Substitutions in a minibinder against RuvC

A tyrosine flanked by two glycines sits in a loop of RuvC, the bacterial endonuclease that resolves Holliday junctions. This loop and the helices around it form the site for a 67-residue minibinder. All structures and outcomes here come from computation, so the verdicts reflect predicted interfaces rather than measured affinities.

Target sequence: MLGIDPGTIVTGFGFVDEEDNHLFYINSGTINLSQKSDIGIRFQQIYNEVEKLIQSFKPNAVIMEKGFYSKNVQTVIKLAQVNGIIMLASVNAAIPVLEYTPLEVKLAVVGYGAAKKEQVQHMVSHILRMDKPISSHHEADALGVAICHLHRKVKYKK

Starting binder: GKREQVLEIIEQRKAGKLTNDEAYEKGKEVVSKEDKELVEFVKEQSEKQPEPELSNNLYFLYWKLSQ

Folding the sequences together gives this model.
């Protein structure tokens, strides 16, 4: 699974796999965009980087965070545009796209809806049994949304 | 006993009588960080839950009490 934390400057990505009901860390990182580039060039770069990630890892799905809030309306609009670009890259690669809210991710990953970013990051490391701390909240959020999907697609009787 | 109270919180959460947040807060009231055996019991219970969100809820409580 490929999780994505959309951003206009920094976009986080994380690859999580599942085997025998266990989740495994595969890879994570960031796509860093120059603020000096025109917005159209930045959108093209996001598209191309997501396409490369999909071709390299061949994920079963792309999972994104949705429902952005900011006091700056322009930030919300730009994040929605970034989400559209990531969706387009995924659809063009014939990869299904799913979305979860920040609250859904917190409930799935931490089990506590008021969890803070550092607590989410800790729980991501625990769930994935990572030996190294996650270096970026963007990576943690991207891994977290992938975990959220994998936890919720599996049905349990209890 | 206090172990019985922890098990009751878990069952109420499974039955939908408590939200995740309510179960966490009640667990903090029942489990003292000084009671190391009870804190470890919470961890053991987290490992037994097939529902990932409940397992994560209990592990998060354990981690907070172990700080």
């Amino acid at each position: 699974m490929l999780g994505i934390d959309p951003g206009t400057i920094v976009t986080g990505f994380g690859f999580v796999d599942e085997e025998d009901n266990h989740l495994f860390y595969i890879n994570s990182g960031t796509i860093n965009l120059s603020q000096k580039s025109d917005i159209g060039i930045r959108f093209q770069q996001i598209y191309n980087e997501v396409e490369k990630l999909i071709q390299s890892f061949k994920p079963n799905a792309v999972i994104m965070e949705k429902g952005f809030y900011s006091k700056n309306v322009q930030t919300v609009i730009k994040l929605a545009q970034v989400n559209g670009i990531i969706m387009l890259a995924s659809v063009n690669a014939a990869i299904p796209v799913l979305e979860y809210t920040p609250l859904e991710v917190k409930l799935a990953v931490v089990g506590y809806g008021a969890a803070k970013k550092e607590q989410v990051q800790h729980m991501v490391s625990h769930i994935l049994r990572m030996d190294k701390p996650i270096s970026s909240h963007h990576e943690a959020d991207a891994l977290g949304v992938a975990i959220c999907h994998l936890h919720r697609k599996v049905k349990y009787k209890k | 006993g206090k172990r019985e109270q922890v098990l009751e919180i878990i069952e109420q959460r499974k039955a939908g009588k408590l939200t995740n947040d309510e179960a966490y807060e009640k667990g903090k009231e029942v489990v003292s960080k000084e009671d190391k055996e009870l804190v470890e019991f919470v961890k053991e219970q987290s490992e037994k839950q097939p529902e990932p969100e409940l397992s994560n809820n209990l592990y998060f409580l354990y981690w907070k009490l172990s700080q």

The binder faces the target with its second and fourth helices and the loop preceding the fourth. Each mutant carries one substitution in the incumbent, the best binder so far, and is compared with it.

With Asn56 to Asp in place, the binder is predicted to fall far short of the incumbent. Asn56, on the fourth helix, hydrogen-bonds to the backbone of target Ala108 and Val109 and lies against Met123 and Ile127. The mutant has no reliable pose. Aspartate probably fails because it cannot donate those hydrogen bonds and brings charge into greasy surroundings.

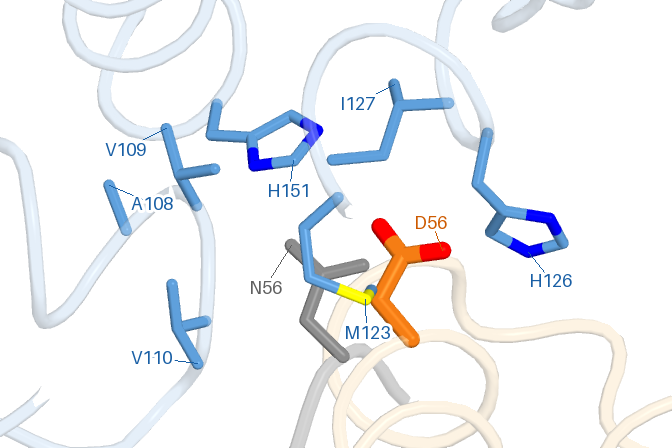
Asn56 to Asp near target Ala108, Val109, Met123 and Ile127, with the old side chain gray, the new one orange and target residues blue. Each close-up shows one of several predicted models, with close polar atoms joined by dashes; some don't hold up in repeat predictions, and the text doesn't count them.

Changing Asn57 to Asp should make predicted binding much weaker. This neighboring asparagine hydrogen-bonds to the backbone of target Gly111, and without it the binder's placement becomes uncertain. Again, the likely cause is the exchange of an amide donor for a carboxylate.

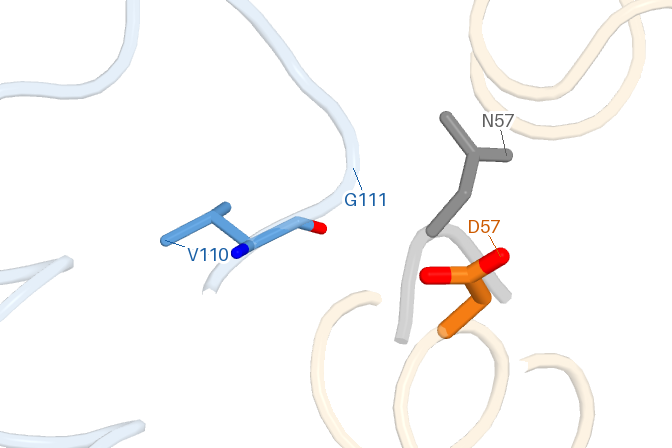
Asn57 to Asp beside target Val110 and Gly111.

After Glu25 to Met, the modelled complex holds about as well as before. Glu25, on the second helix, hydrogen-bonds to target Tyr112, whereas methionine finds no lasting partner. That bond seems dispensable, and the incumbent stays.

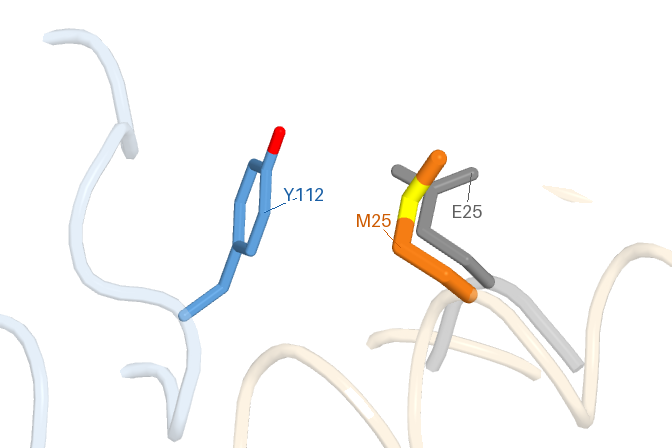
Glu25 to Met beside target Tyr112.

The binder bearing Tyr59 to Arg is predicted to engage the target less tightly than the incumbent does. The tyrosine, on the fourth helix, rests against target Met123 and His126. The mutant cannot be placed with confidence, perhaps because a flexible, charged chain is a poor stand-in for a flat ring.

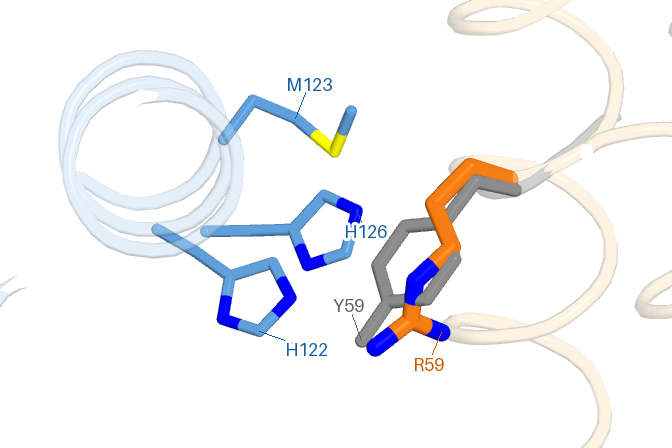
Tyr59 to Arg near target His122, Met123 and His126.

With Tyr24 to Leu in place, the binder appears in the model to roughly match the incumbent. Leucine keeps this second-helix position against target Tyr112, although binder Asp21 loses its hydrogen bond to the Gly113 backbone. An aliphatic contact seems adequate here, but brings no advantage and is not kept.

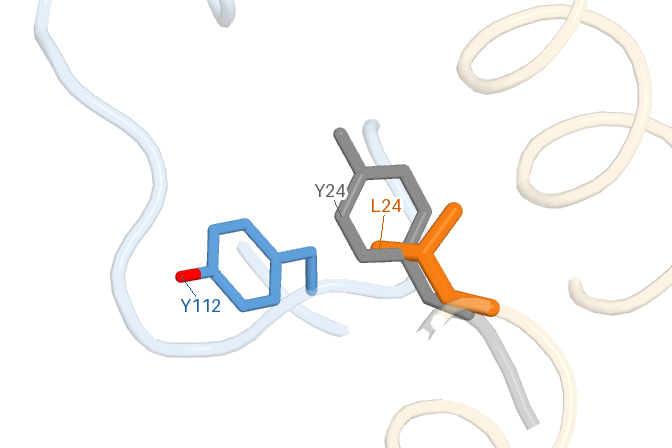
Tyr24 to Leu beside target Tyr112.

Changing Phe60 to Ile should leave predicted binding about the same. From the fourth helix, phenylalanine reaches target Val110, Tyr112, Gln119 and Met123. Isoleucine retains all but Tyr112, while binder Asn56 trades its contact with Ile127 for one with Val110. The smaller side chain apparently covers enough of this patch, but the incumbent remains.

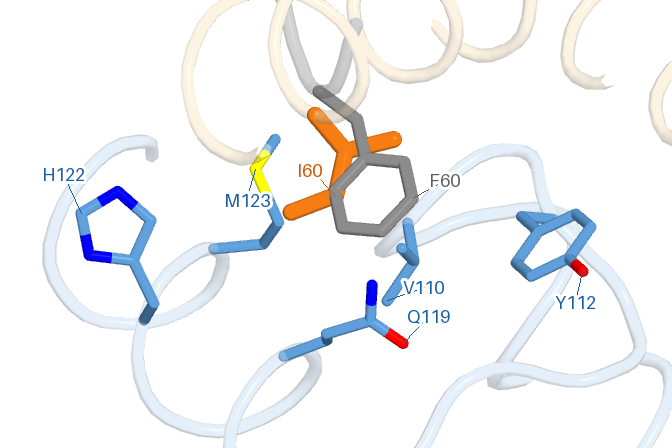
Phe60 to Ile among target Val110, Tyr112, Gln119 and Met123.

Owing to Tyr59 to Asp, the modelled complex weakens sharply. The ring's contacts with target Met123 and His126 give way to an unresolved pose. Since both charges do poorly here, losing the aromatic surface is a plausible shared cause, and short aspartate replaces less of it than arginine does.

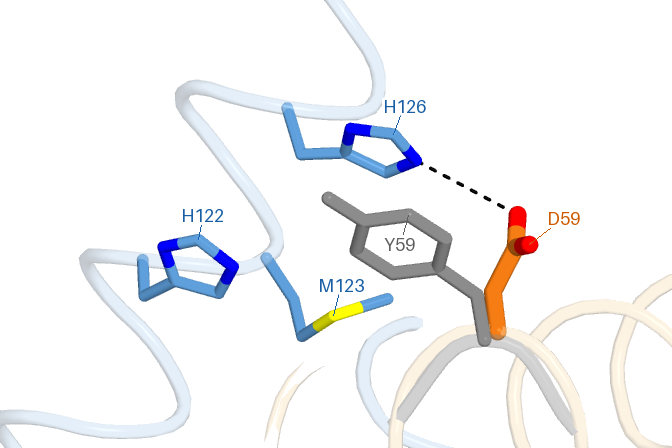
Tyr59 to Asp near target His122, Met123 and His126.

The binder bearing Asp21 to Asn is expected to engage the target about as tightly as the incumbent does. Either side chain touches target Tyr112 and hydrogen-bonds to the Gly113 backbone, which suggests that the charge is unnecessary. The starting binder is still the incumbent.

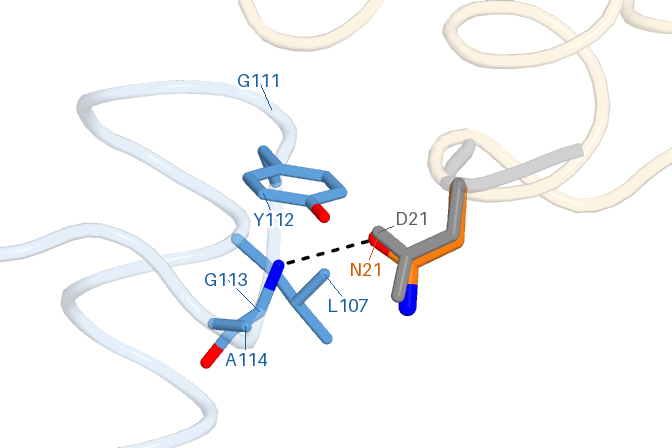
Asp21 to Asn near target Tyr112 and Gly113.

With Pro52 to Asn in place, the binder is predicted to outbind the incumbent. Proline, in the loop before the fourth helix, leans on target His151, which asparagine only grazes. The gains lie elsewhere: binder Glu51 now contacts and hydrogen-bonds to target His22, and binder Asn20 bonds to the Leu107 backbone. Binder Asn56 gives up its Val109 hydrogen bond and Met123 contact. Removing the rigid proline may let the loop and helices settle differently. This mutant becomes the incumbent.

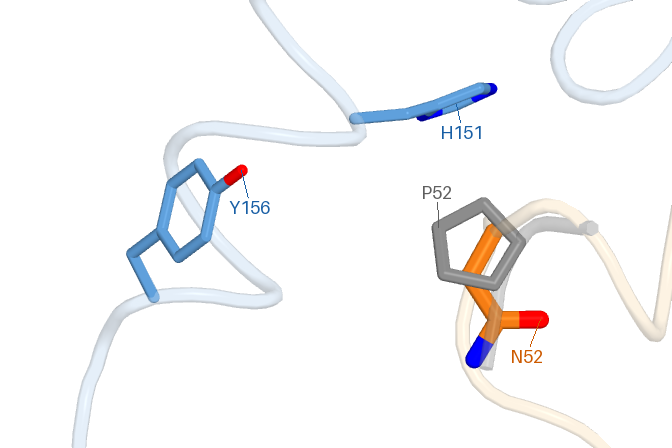
Pro52 to Asn near target His151 and Tyr156.

Changing Asn20 to Val should make little difference to predicted binding. On the second helix, asparagine bonds to the backbone of target Leu107 and touches Gly111. Valine makes nonpolar contact with both, while binder Asn56 slips away from Val109. Gains and losses seem to cancel, and the incumbent stays.

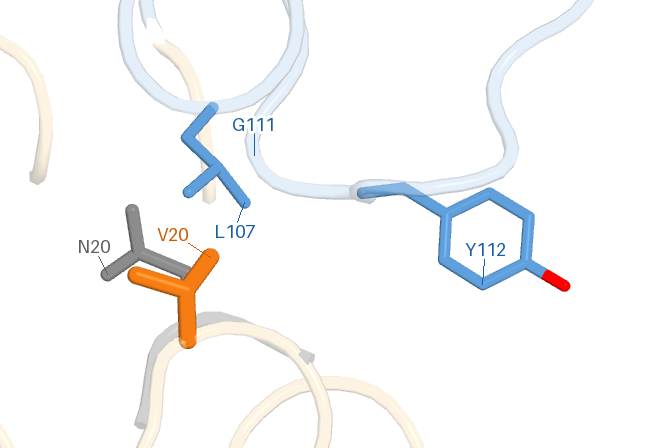
Asn20 to Val near target Leu107, Gly111 and Tyr112.

Owing to Asn57 to Gln, the modelled complex strengthens greatly. Both amides lie against target Gly111 and hydrogen-bond to its backbone. Elsewhere, binder Asn20 loses touch with Gly111, and binder Asn56 with Val109. These contacts do not explain the gain, though a longer side chain might make the same bond with less strain. Gln57 joins Asn52 in the incumbent.

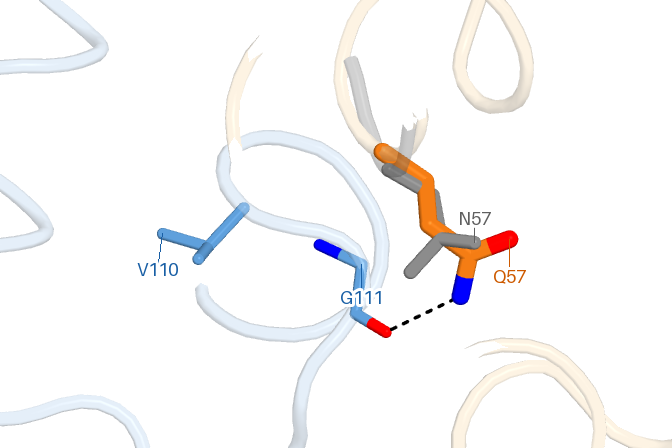
Asn57 to Gln beside target Val110 and Gly111.

The binder bearing Asn20 to Val, now alongside Gln57, is predicted to engage the target more tightly than the incumbent does. In this background asparagine offers only its hydrogen bond to the target's Leu107 backbone, whereas valine lies against Leu107 and restores contact with Gly111. That may be why a previously neutral substitution now helps. Val20 is carried forward.

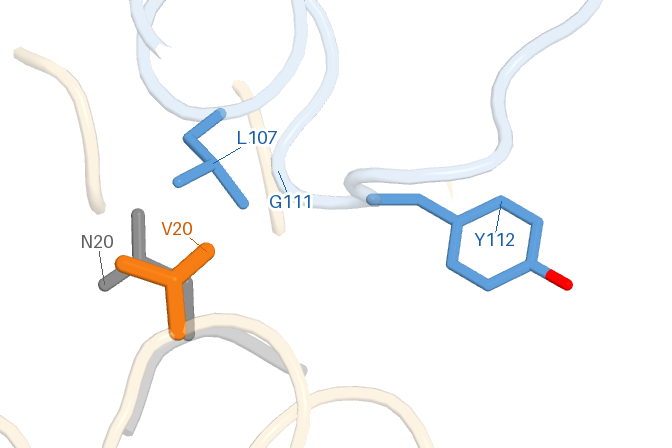
Asn20 to Val in the Gln57 background, near target Leu107, Gly111 and Tyr112.

With Trp63 to Ser in place, the binder is predicted to underperform the incumbent by a wide margin. Near the end of the fourth helix, tryptophan rests on target His122 and hydrogen-bonds to it. Serine makes no persistent contact and the binder shifts, suggesting that the large indole anchors this end of the helix.

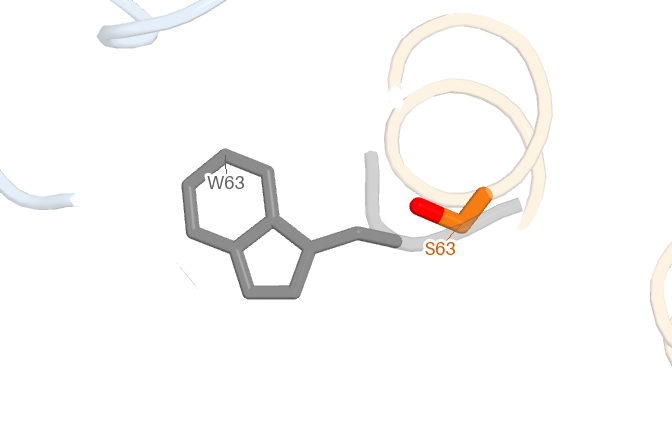
Trp63 to Ser, with the old binder overlaid on the new pose and no target residue near enough to draw.

Changing Asn56 to Gly should make predicted binding much weaker. In the incumbent, Asn56 hydrogen-bonds to the target's Ala108 backbone and to His151, and touches Ile127. Glycine merely brushes Val110 and Met123, and may also loosen the helix. Together with the aspartate result, this points to a need for the neutral amide.

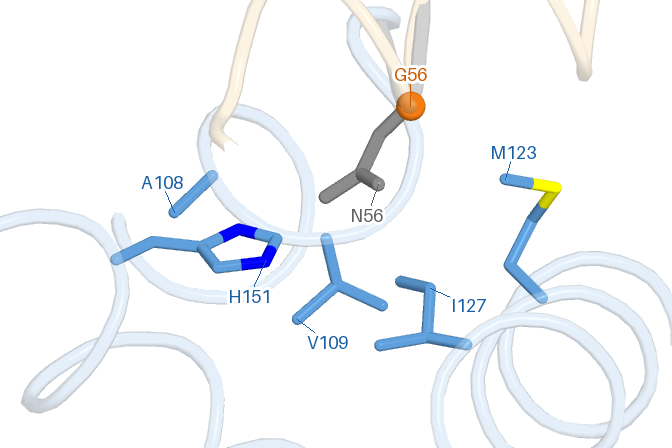
Asn56 to Gly near target Ala108, Met123, Ile127 and His151.

Owing to Phe60 to Leu, the modelled complex weakens severely. Phenylalanine spans target Val110, Tyr112, Gln119 and Met123, while the leucine mutant finds no dependable pose. Isoleucine was tolerated, so loss of the ring alone is an incomplete explanation. The different branching may matter, or the incumbent may have grown more dependent on phenylalanine since then.

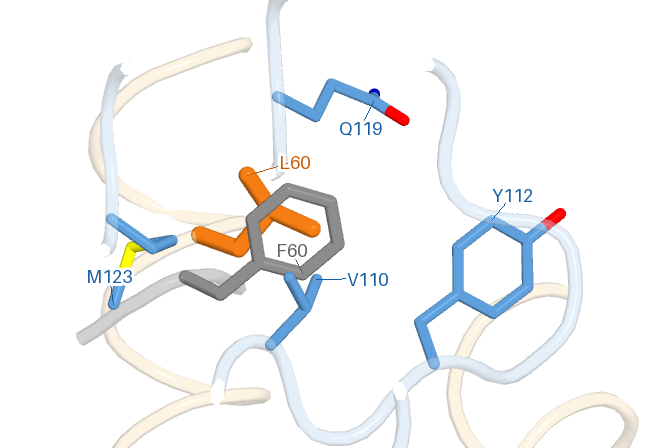
Phe60 to Leu among target Val110, Tyr112, Gln119 and Met123.

The binder bearing Glu51 to Arg is expected to engage the target about as tightly as the incumbent does. The loop glutamate hydrogen-bonds to target His22 and forms a salt bridge with Arg129. Arginine loses both and puts like charges close together. The contacts do not explain this tolerance, though solvent may screen the charges. Glu51 stays.

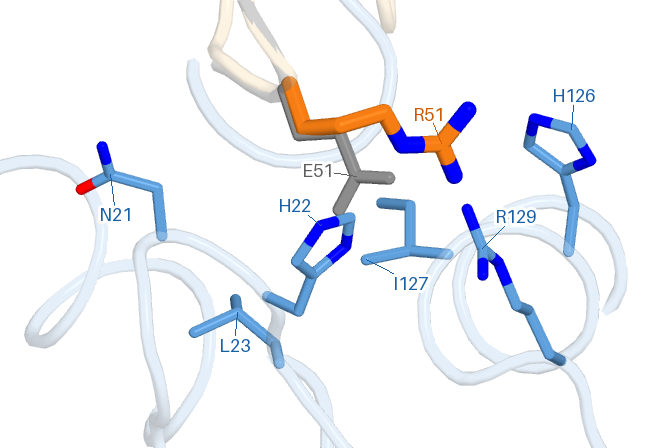
Glu51 to Arg near target His22 and Arg129.

The best design overall combines Pro52 to Asn, Asn57 to Gln and Asn20 to Val. Its interface is modelled with confidence, and it is predicted to bind far better than the starting binder.

Final binder: GKREQVLEIIEQRKAGKLTVDEAYEKGKEVVSKEDKELVEFVKEQSEKQPENELSNQLYFLYWKLSQ

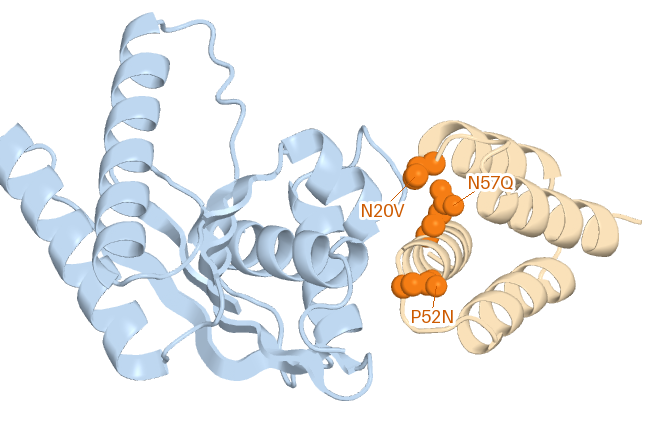
The final complex, with the target pale blue, the binder pale orange and side chains that differ from the start as orange spheres.

For this target, the predictions favor a fourth helix that presents neutral amides to the exposed backbone and aromatic rings to the adjacent helix. Binder Asn56 serves target Ala108 and His151, and glutamine suits position 57, opposite Gly111, better than asparagine does. Binder Tyr59 covers target Met123 and His126, Phe60 fills the patch around Val110 and Met123, and Trp63 meets His122. The models also prefer asparagine to proline at binder position 52 and, once Gln57 is present, valine at 20 against target Leu107 and Gly111.

Binder positions 21, 24, 25 and 51 tolerate the substitutions tried, even where a hydrogen bond or salt bridge is lost. The predictions argue against aspartate at 56 or 57, either charge at 59, very small residues at 56 or 63, and leucine at 60.